# Nanobody mutations against a bacterial carrier domain-containing protein

The target was a carrier domain-containing protein from bacteria: MNDEAILERLQEIMADVFDEDDLVVTRDTTAEDVEEWDSLSHIRLMVAIEREFNVKFTNAEIESLESVGDLVDKLKAKTS

The starting nanobody, numbered sequentially like the target: QVQLVESGGGLVQAGGSLRLSCAASGSISSIIAMGWYRQAPGKQRDFLAVIDSEGKTDYADSVKGRFTISRDNAKNTAYLQMNSLKVEDTAVYYCAAVPGRNIWSMYWGQGTQVTVSS

Predicted structure:
């Protein structure tokens, strides 16, 4: 998948997990930018991402993420 | 570095109950959230439940009313009480934790097998 397709799919997953139909994210979006993105929803989000992309993150890979853009890059690498 | 160790899995007959534990250890100051998911061979992983340090919870609709998440903050341990178990609940059960201020510092456990026989 290309970067734009990955970002669009992530936005759909996040909108569902956060119950926020109007959610728009960019590569620069962080958890601090989204009110509904807290420690509880983050666990649910990461499980949903692994399910929908059929990928597995190591603990080291998760620890390296700081933004939606980092997540897009990691997903692109794991789905290429 | 944080380690999560699941325990309490095993073989149980349908209609029975099990209680899973997830103990967090290592270089941690506090754990602000813990949760559970599961995966059966050849199936997609399922989110099950989460709990924060204040006891706020969220559950997947598929397990609401049968599964209860709880935690002991002094032991950095989460529990999953599973009642009315079905054959379809057979899976490896995994713990997750967010051990601090940075939610990206999330960890997965290694898993414990639960097998429900008819």
């Amino acid at each position: 998948m290309n970067d734009e397709a990955i970002l669009e799919r992530l936005q759909e997953i996040m909108a569902d997990v956060f119950d926020e139909d109007d959610l728009v994210v960019t590569r620069d979006t962080t958890a601090e930018d989204v009110e509904e993105w807290d420690s509880l929803s983050h666990i649910r989000l990461m499980v949903a991402i692994e399910r929908e992309f059929n990928v597995k993150f190591t603990n080291a890979e998760i620890e390296s993420l700081e933004s939606v853009g980092d997540l897009v890059d990691k997903l692109k690498a794991k789905t290429s | 570095q944080v380690q999560l160790v699941e325990s309490g899995g095993g073989l149980v007959q349908a209609g029975g109950s099990l209680r899973l534990s997830c103990a967090a250890s290592g270089s941690i100051s506090s754990i602000i959230a813990m949760g559970w998911y599961r995966q059966a061979p050849g199936k997609q992983r399922d989110f099950l439940a989460v709990i924060d340090s204040e006891g706020k919870t969220d559950y997947a609709d598929s397990v609401k009313g049968r599964f209860t998440i709880s935690r002991d903050n002094a032991k950095n341990t989460a529990y999953l009480q599973m009642n009315s178990l079905k054959v379809e609940d057979t899976a490896v059960y995994y713990c997750a934790a967010v051990p601090g201020r940075n939610i990206w510092s999330m960890y997965w456990g290694q898993g414990t097998q639960v097998t429900v026989s008819s």

Every structure and outcome here reflects how a computational model saw the interface, and none was measured in a lab.

## Step 1: W104→L/Y107→P

In the binder's CDR3, W104 lay against target W37, H42 and the L65–S67 loop, while Y107 touched target N59 and hydrogen-bonded to E63. Predicted binding was weaker with the pair. Leucine kept most of the tryptophan's neighbors but lost S67, and proline only grazed N59. Proline cannot donate a hydrogen bond to E63, which may have contributed.

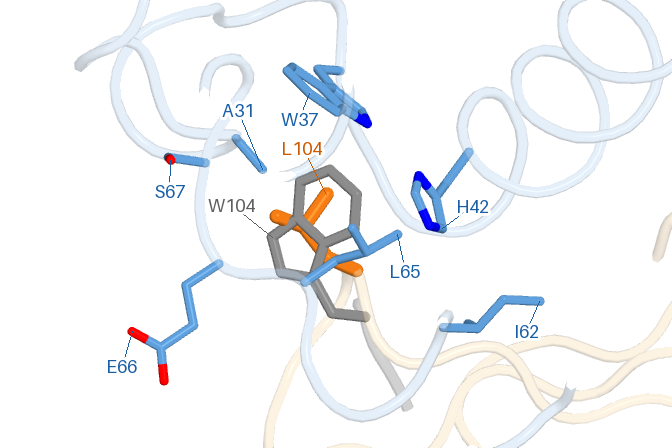
W104→L near target W37, H42 and L65, with the old side chain gray, the new one orange and target residues blue. In every panel, a dashed line is a polar contact in that particular model; the description keeps to bonds found in a majority of the models.

## Step 2: M34→I/M106→W

M34 in CDR1 only brushed target I43, whereas M106 in CDR3 rested on the helix bearing target H42, I43 and M46. The variant came out far behind in the prediction, with no reliable pose. Tryptophan may have been too bulky there, though M34→I could also have been responsible.

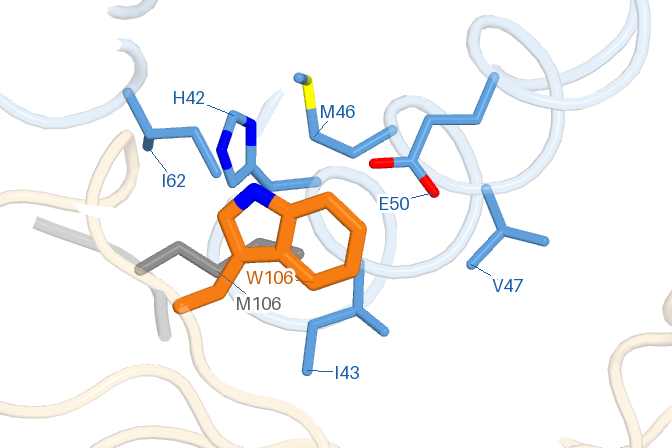
M106→W with target H42, I43 and M46.

## Step 3: G35→I

G35 in CDR1 made marginal contact with target I43. Predicted affinity fell, and the binder could not be placed with confidence. A branched side chain plausibly did not fit where glycine had needed almost no room.

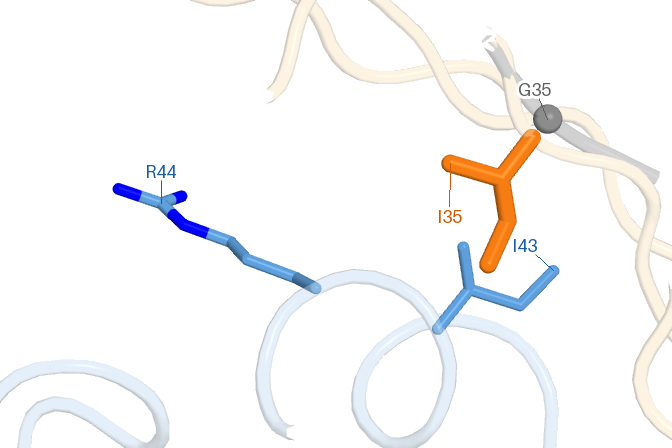
G35→I, overlaid on the earlier pose, with target I43 and R44.

## Step 4: I51→L/Y107→D

I51 in CDR2 grazed target L40, and Y107 hydrogen-bonded to target E63. This design was expected to be a weaker binder. Leucine remained peripheral, but aspartate put a negative charge beside E63, making repulsion a reasonable suspect. Binder W108 also lost its packing against target E50.

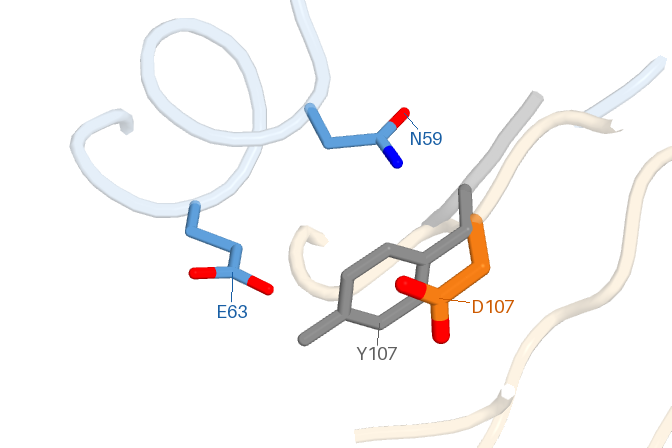
Y107→D with target N59 and E63.

## Step 5: V98→T/W104→Y

V98 in CDR3 sat against target I43, and W104 spanned target W37, H42 and L65–S67. The pair came out behind in the prediction. Threonine still met I43, while tyrosine gained a hydrogen bond to the target's A31 backbone but left H42 and S67. Either that shift or a polar group beside hydrophobic I43 could have been the cost.

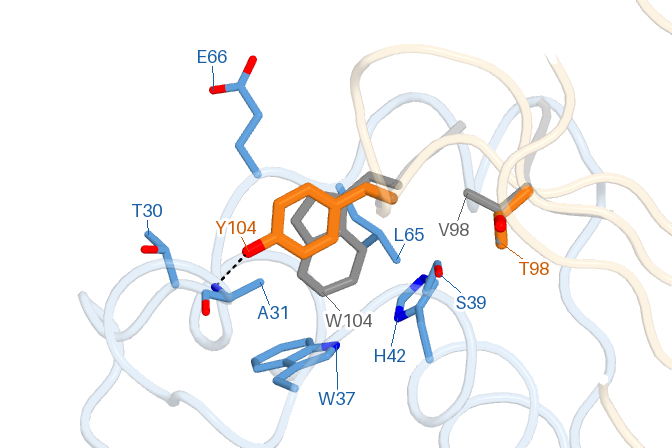
W104→Y/V98→T with target A31, W37, H42 and L65.

## Step 6: I103→V

I103 in CDR3 touched target A31, W37, S39 and H42, with a backbone hydrogen bond to H42. Predicted binding was stronger, and this became the running best. Valine retained only the H42 interactions, but elsewhere binder R45 and D46 engaged target R51, and binder A96 reached target I43. The smaller side chain may have let the nanobody settle differently.

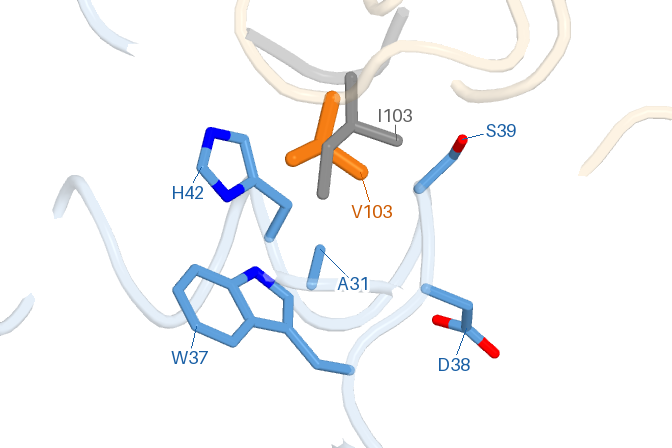
I103→V with target A31, W37, S39 and H42.

## Step 7: V103→Y

The newly installed V103 leaned on target H42 and hydrogen-bonded to it through its backbone. With tyrosine, predicted affinity fell. The ring reached target A31, W37, D38 and S39 too, but the hydrogen bond and salt bridge from binder R45 and D46 to target R51 disappeared. Extra local contact seemed to come at the expense of fit elsewhere.

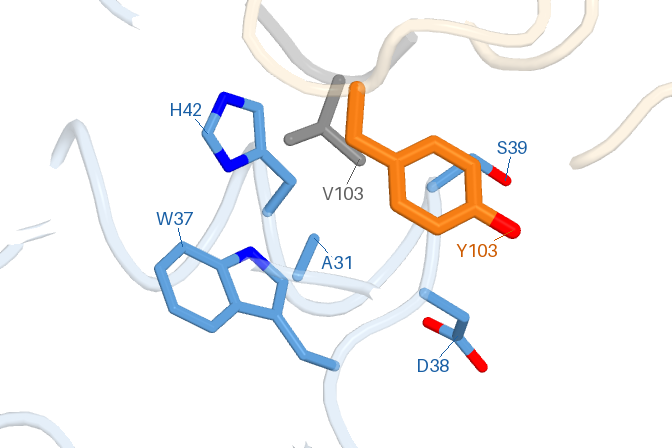
V103→Y with target W37, D38, S39 and H42.

## Step 8: V103→I/Y107→K

In the running best, V103 contacted target H42, and Y107 touched target N59 without its earlier bond to E63. The variant came out ahead in the prediction and was carried forward. Isoleucine recovered its original contacts, and lysine formed a salt bridge with E63 while staying against N59. This sequence differed from the start only by Y107→K, so the lysine earned the credit, probably through charge pairing.

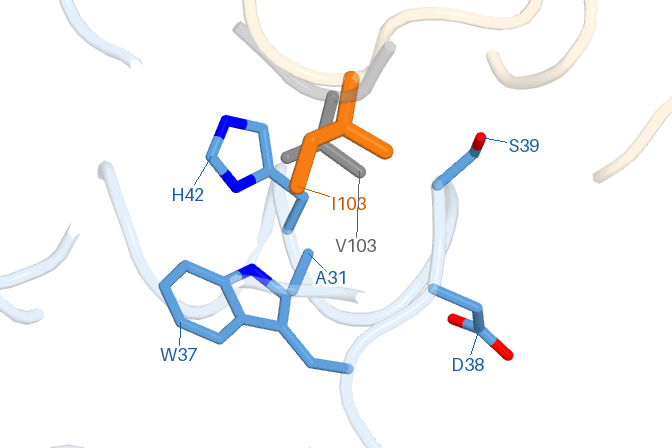
V103→I with target A31, W37, S39 and H42.

## Step 9: M34→R/K107→Q

M34 skimmed target I43, and K107 held the salt bridge to target E63. Predicted binding was much weaker. Glutamine hydrogen-bonded to N59 and E63 but offered no charge, while arginine hardly touched the target. Position 34 usually points into a nanobody's core, so a buried charge may have added to the loss.

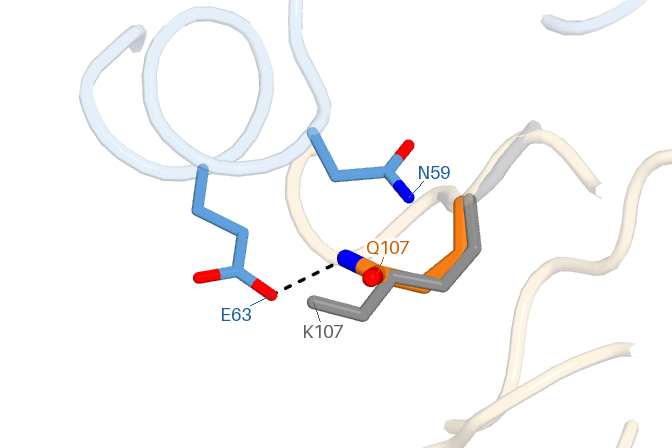
K107→Q with target N59 and E63.

## Step 10: D52→Y/V98→I

D52 in CDR2 lay against target L40, and V98 against target S39 and I43. Predicted affinity fell sharply. Tyrosine added contact with S39 and isoleucine with H42, but the salt bridge from binder D46 to target R51 was lost. The larger side chains may have shifted the binder on the helix.

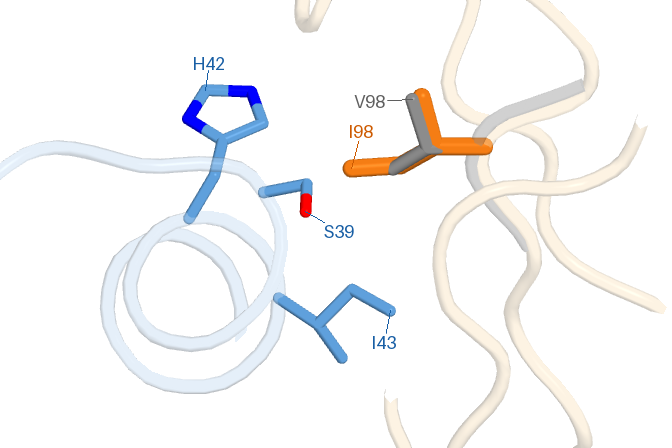
V98→I with target S39, H42 and I43.

## Step 11: K56→T/D58→Q

In CDR2, binder K56 grazed target L40, and D58 formed a salt bridge with target R44. Predicted binding was essentially unchanged, so the running best stayed. Threonine remained marginal, glutamine hydrogen-bonded to R44, and binder V50 gained contact with that arginine. A neutral polar partner appeared sufficient.

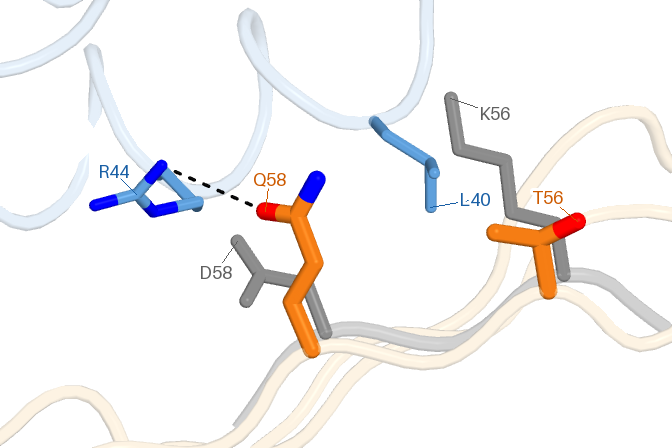
D58→Q/K56→T with target L40 and R44.

## Step 12: A33→M/M106→V

A33 in CDR1 sat against target S39, while M106 reached target H42, I43, M46 and I62. The result was expected to be a much weaker binder, and no trustworthy pose emerged. Methionine might have crowded S39, or valine might have been too short to cover the helix.

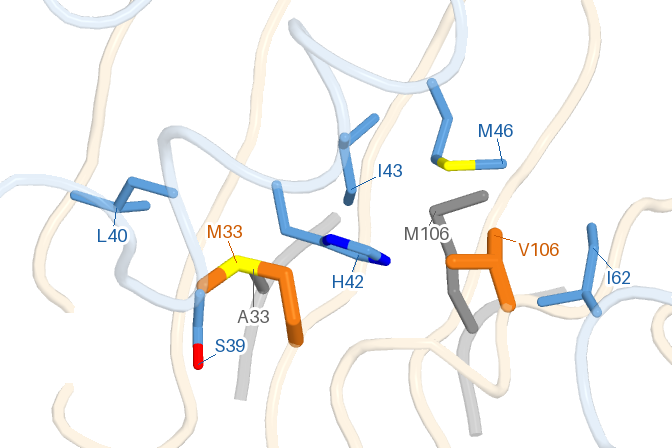
M106→V/A33→M with target S39, H42, I43 and M46.

## Step 13: I103→V/W104→I

I103 had its backbone bond to target H42, and W104 lay among target W37, H42, L65, E66 and L71. The pair came out far behind in the prediction. Valine moved to D38 and S39, while I104 took over the backbone bond and lost L71. Since I103→V alone had helped earlier, suspicion fell on removing the large ring.

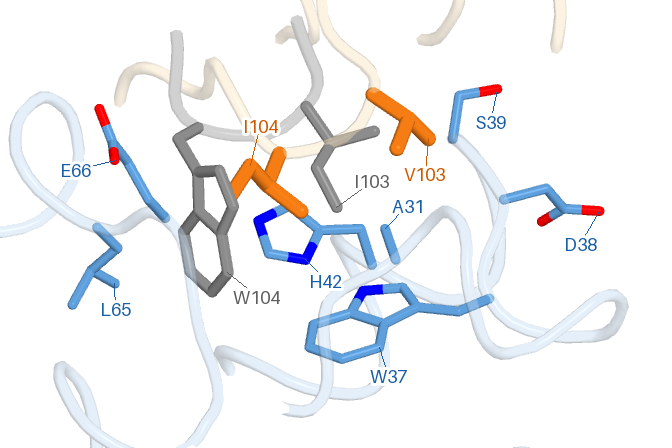
W104→I/I103→V with target W37, S39, H42 and L65.

## Step 14: K56→F/W104→S

Binder K56 was at the fringe of target L40, and W104 occupied its patch around target W37 and L65. Predicted affinity fell steeply. Phenylalanine stayed at the fringe, and serine touched only target E63. Vacating the largely hydrophobic patch was the likelier cause.

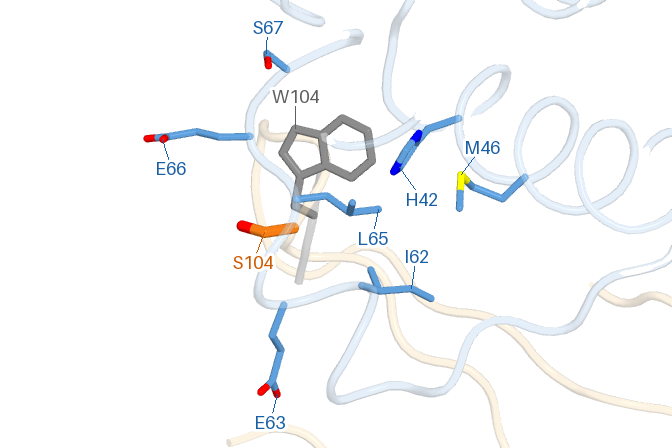
W104→S with target H42, E63, L65 and E66.

## Step 15: D52→W/W104→K

D52 contacted target L40, and W104 covered target W37, H42 and the L65 loop. Predicted binding was far weaker, without a dependable pose. Lysine would be a poor match for the greasy parts of that patch, though bulk at position 52 could also have interfered.

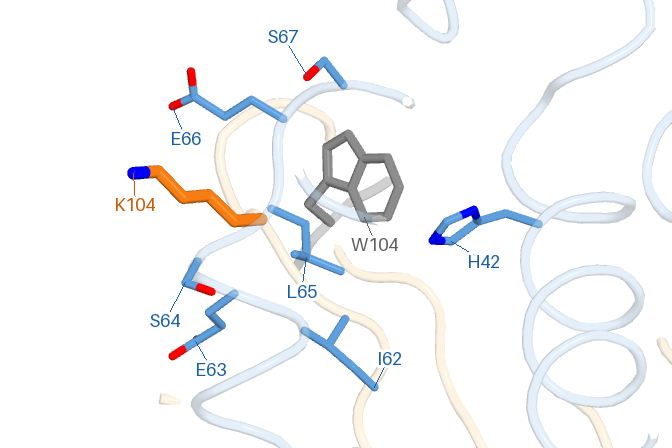
W104→K, overlaid on the earlier pose, with target H42, L65 and E66.

## Step 16: M34→Y/K107→Y

M34 had little contact beyond a brush with target I43, and K107 paired with target E63. This variant was expected to be a far weaker binder. Y107 hydrogen-bonded to E63 in place of the salt bridge, and Y34 stayed marginal. Binder A96 lost target I43 and V98 lost target S39, so a disturbed core may have compounded the missing charge.

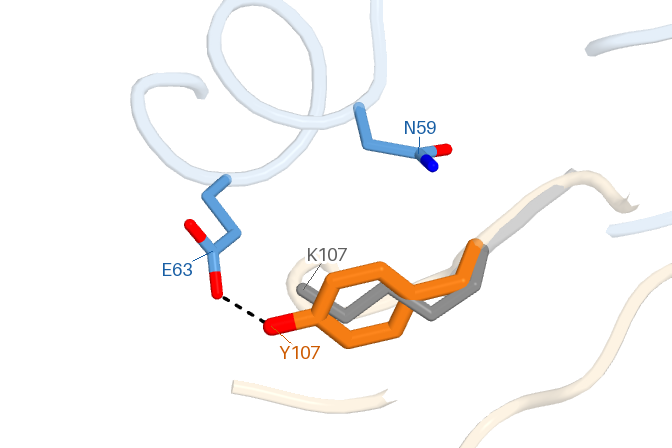
K107→Y with target N59 and E63.

## Step 17: D58→N

Binder D58 was salt-bridged to target R44. Predicted affinity held about level, and the mutation was not kept. Asparagine scarcely reached R44, suggesting that this salt bridge contributed little.

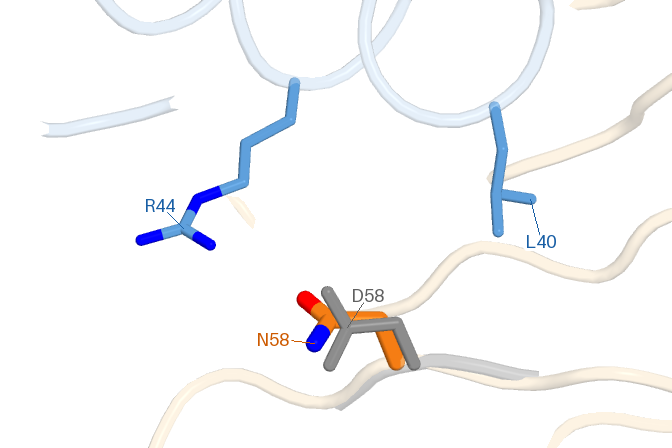
D58→N with target L40 and R44.

## Step 18: D52→E/D58→T

D52 rested on target L40, and D58 paired with target R44. The variant came out far behind in the prediction. Glutamate still touched L40, while threonine nearly lost R44. The contacts did not explain so large a drop, although the earlier tolerance at position 58 cast suspicion on D52→E.

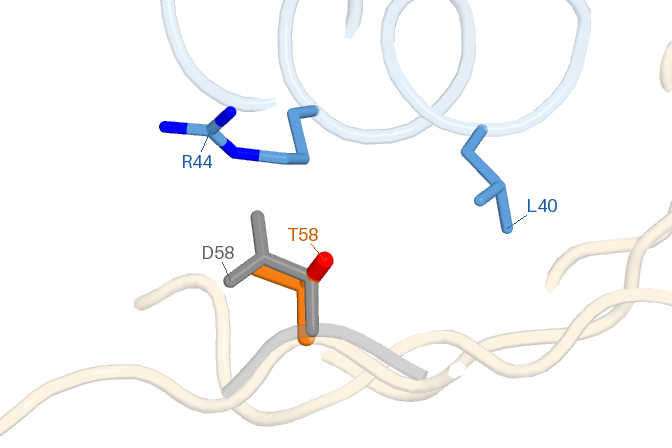
D58→T with target L40 and R44.

## Step 19: I103→V/M106→Q

I103 touched target A31, W37, S39 and H42, and M106 lay across target H42, I43, M46 and I62. Predicted affinity rose, and both mutations were kept. Valine retained A31, H42 and the backbone bond, while glutamine kept all of methionine's partners except I62. Glutamine's similar reach may have preserved the fit, but its contribution was not separated from valine's.

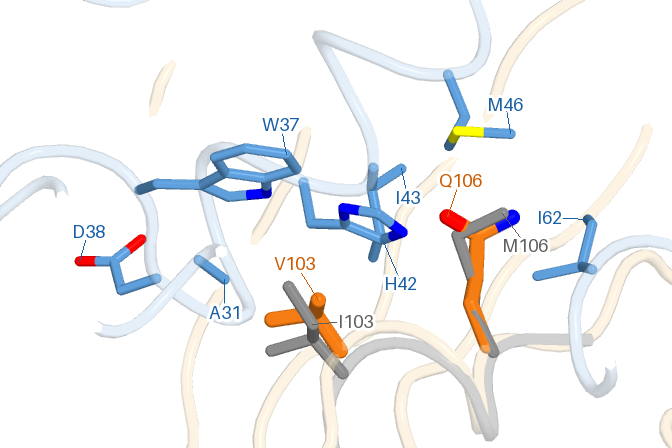
I103→V/M106→Q with target A31, H42, I43 and M46.

## The final design

The overall best carried I103→V/M106→Q/Y107→K: QVQLVESGGGLVQAGGSLRLSCAASGSISSIIAMGWYRQAPGKQRDFLAVIDSEGKTDYADSVKGRFTISRDNAKNTAYLQMNSLKVEDTAVYYCAAVPGRNVWSQKWGQGTQVTVSS

Its modelled interface was confident, and its predicted binding was much stronger than the starting nanobody's.

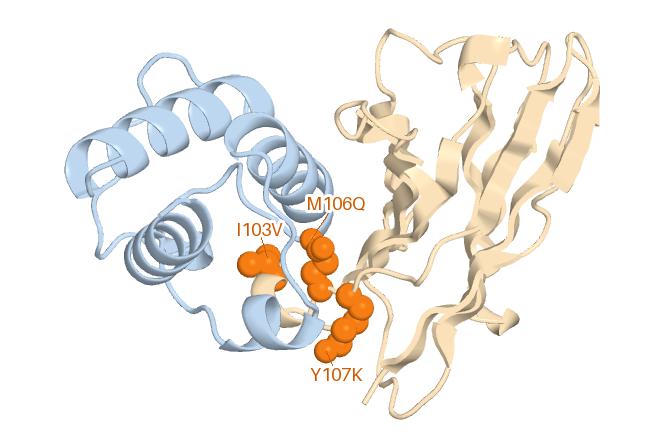
The final complex, with the target pale blue, the binder pale orange and side chains that differ from the start as orange spheres.

## What this target wants from a binder

The predictions favored a CDR3 fitted against the target's H42–I43–M46 helix face and neighboring loops. That meant valine or isoleucine at binder 103 with a backbone bond to target H42, tryptophan at 104 against target W37 and L65, and a long, unbranched methionine or glutamine at 106. At 107 they favored lysine, opposite target E63.

The framework supplied much of the remaining modelled interface, although it was never mutated. Binder W108 lay on target M46, V47, E50 and I62, binder Y37 and F47 covered target V47, and binder R45 and D46 paired with target E50 and R51, respectively. Binder 58 tolerated neutral amides near target R44.

The predictions disfavored tyrosine at binder 103 and isoleucine at 35. Variants that replaced W104, M34, D52 or V98, enlarged A33, or put aspartate or proline at 107 also fell behind, though always with a second mutation that could share the blame. Extra contacts alone were a poor guide, and the favored designs combined modestly sized side chains along the helix with a large ring at 104 and a positive charge facing target E63.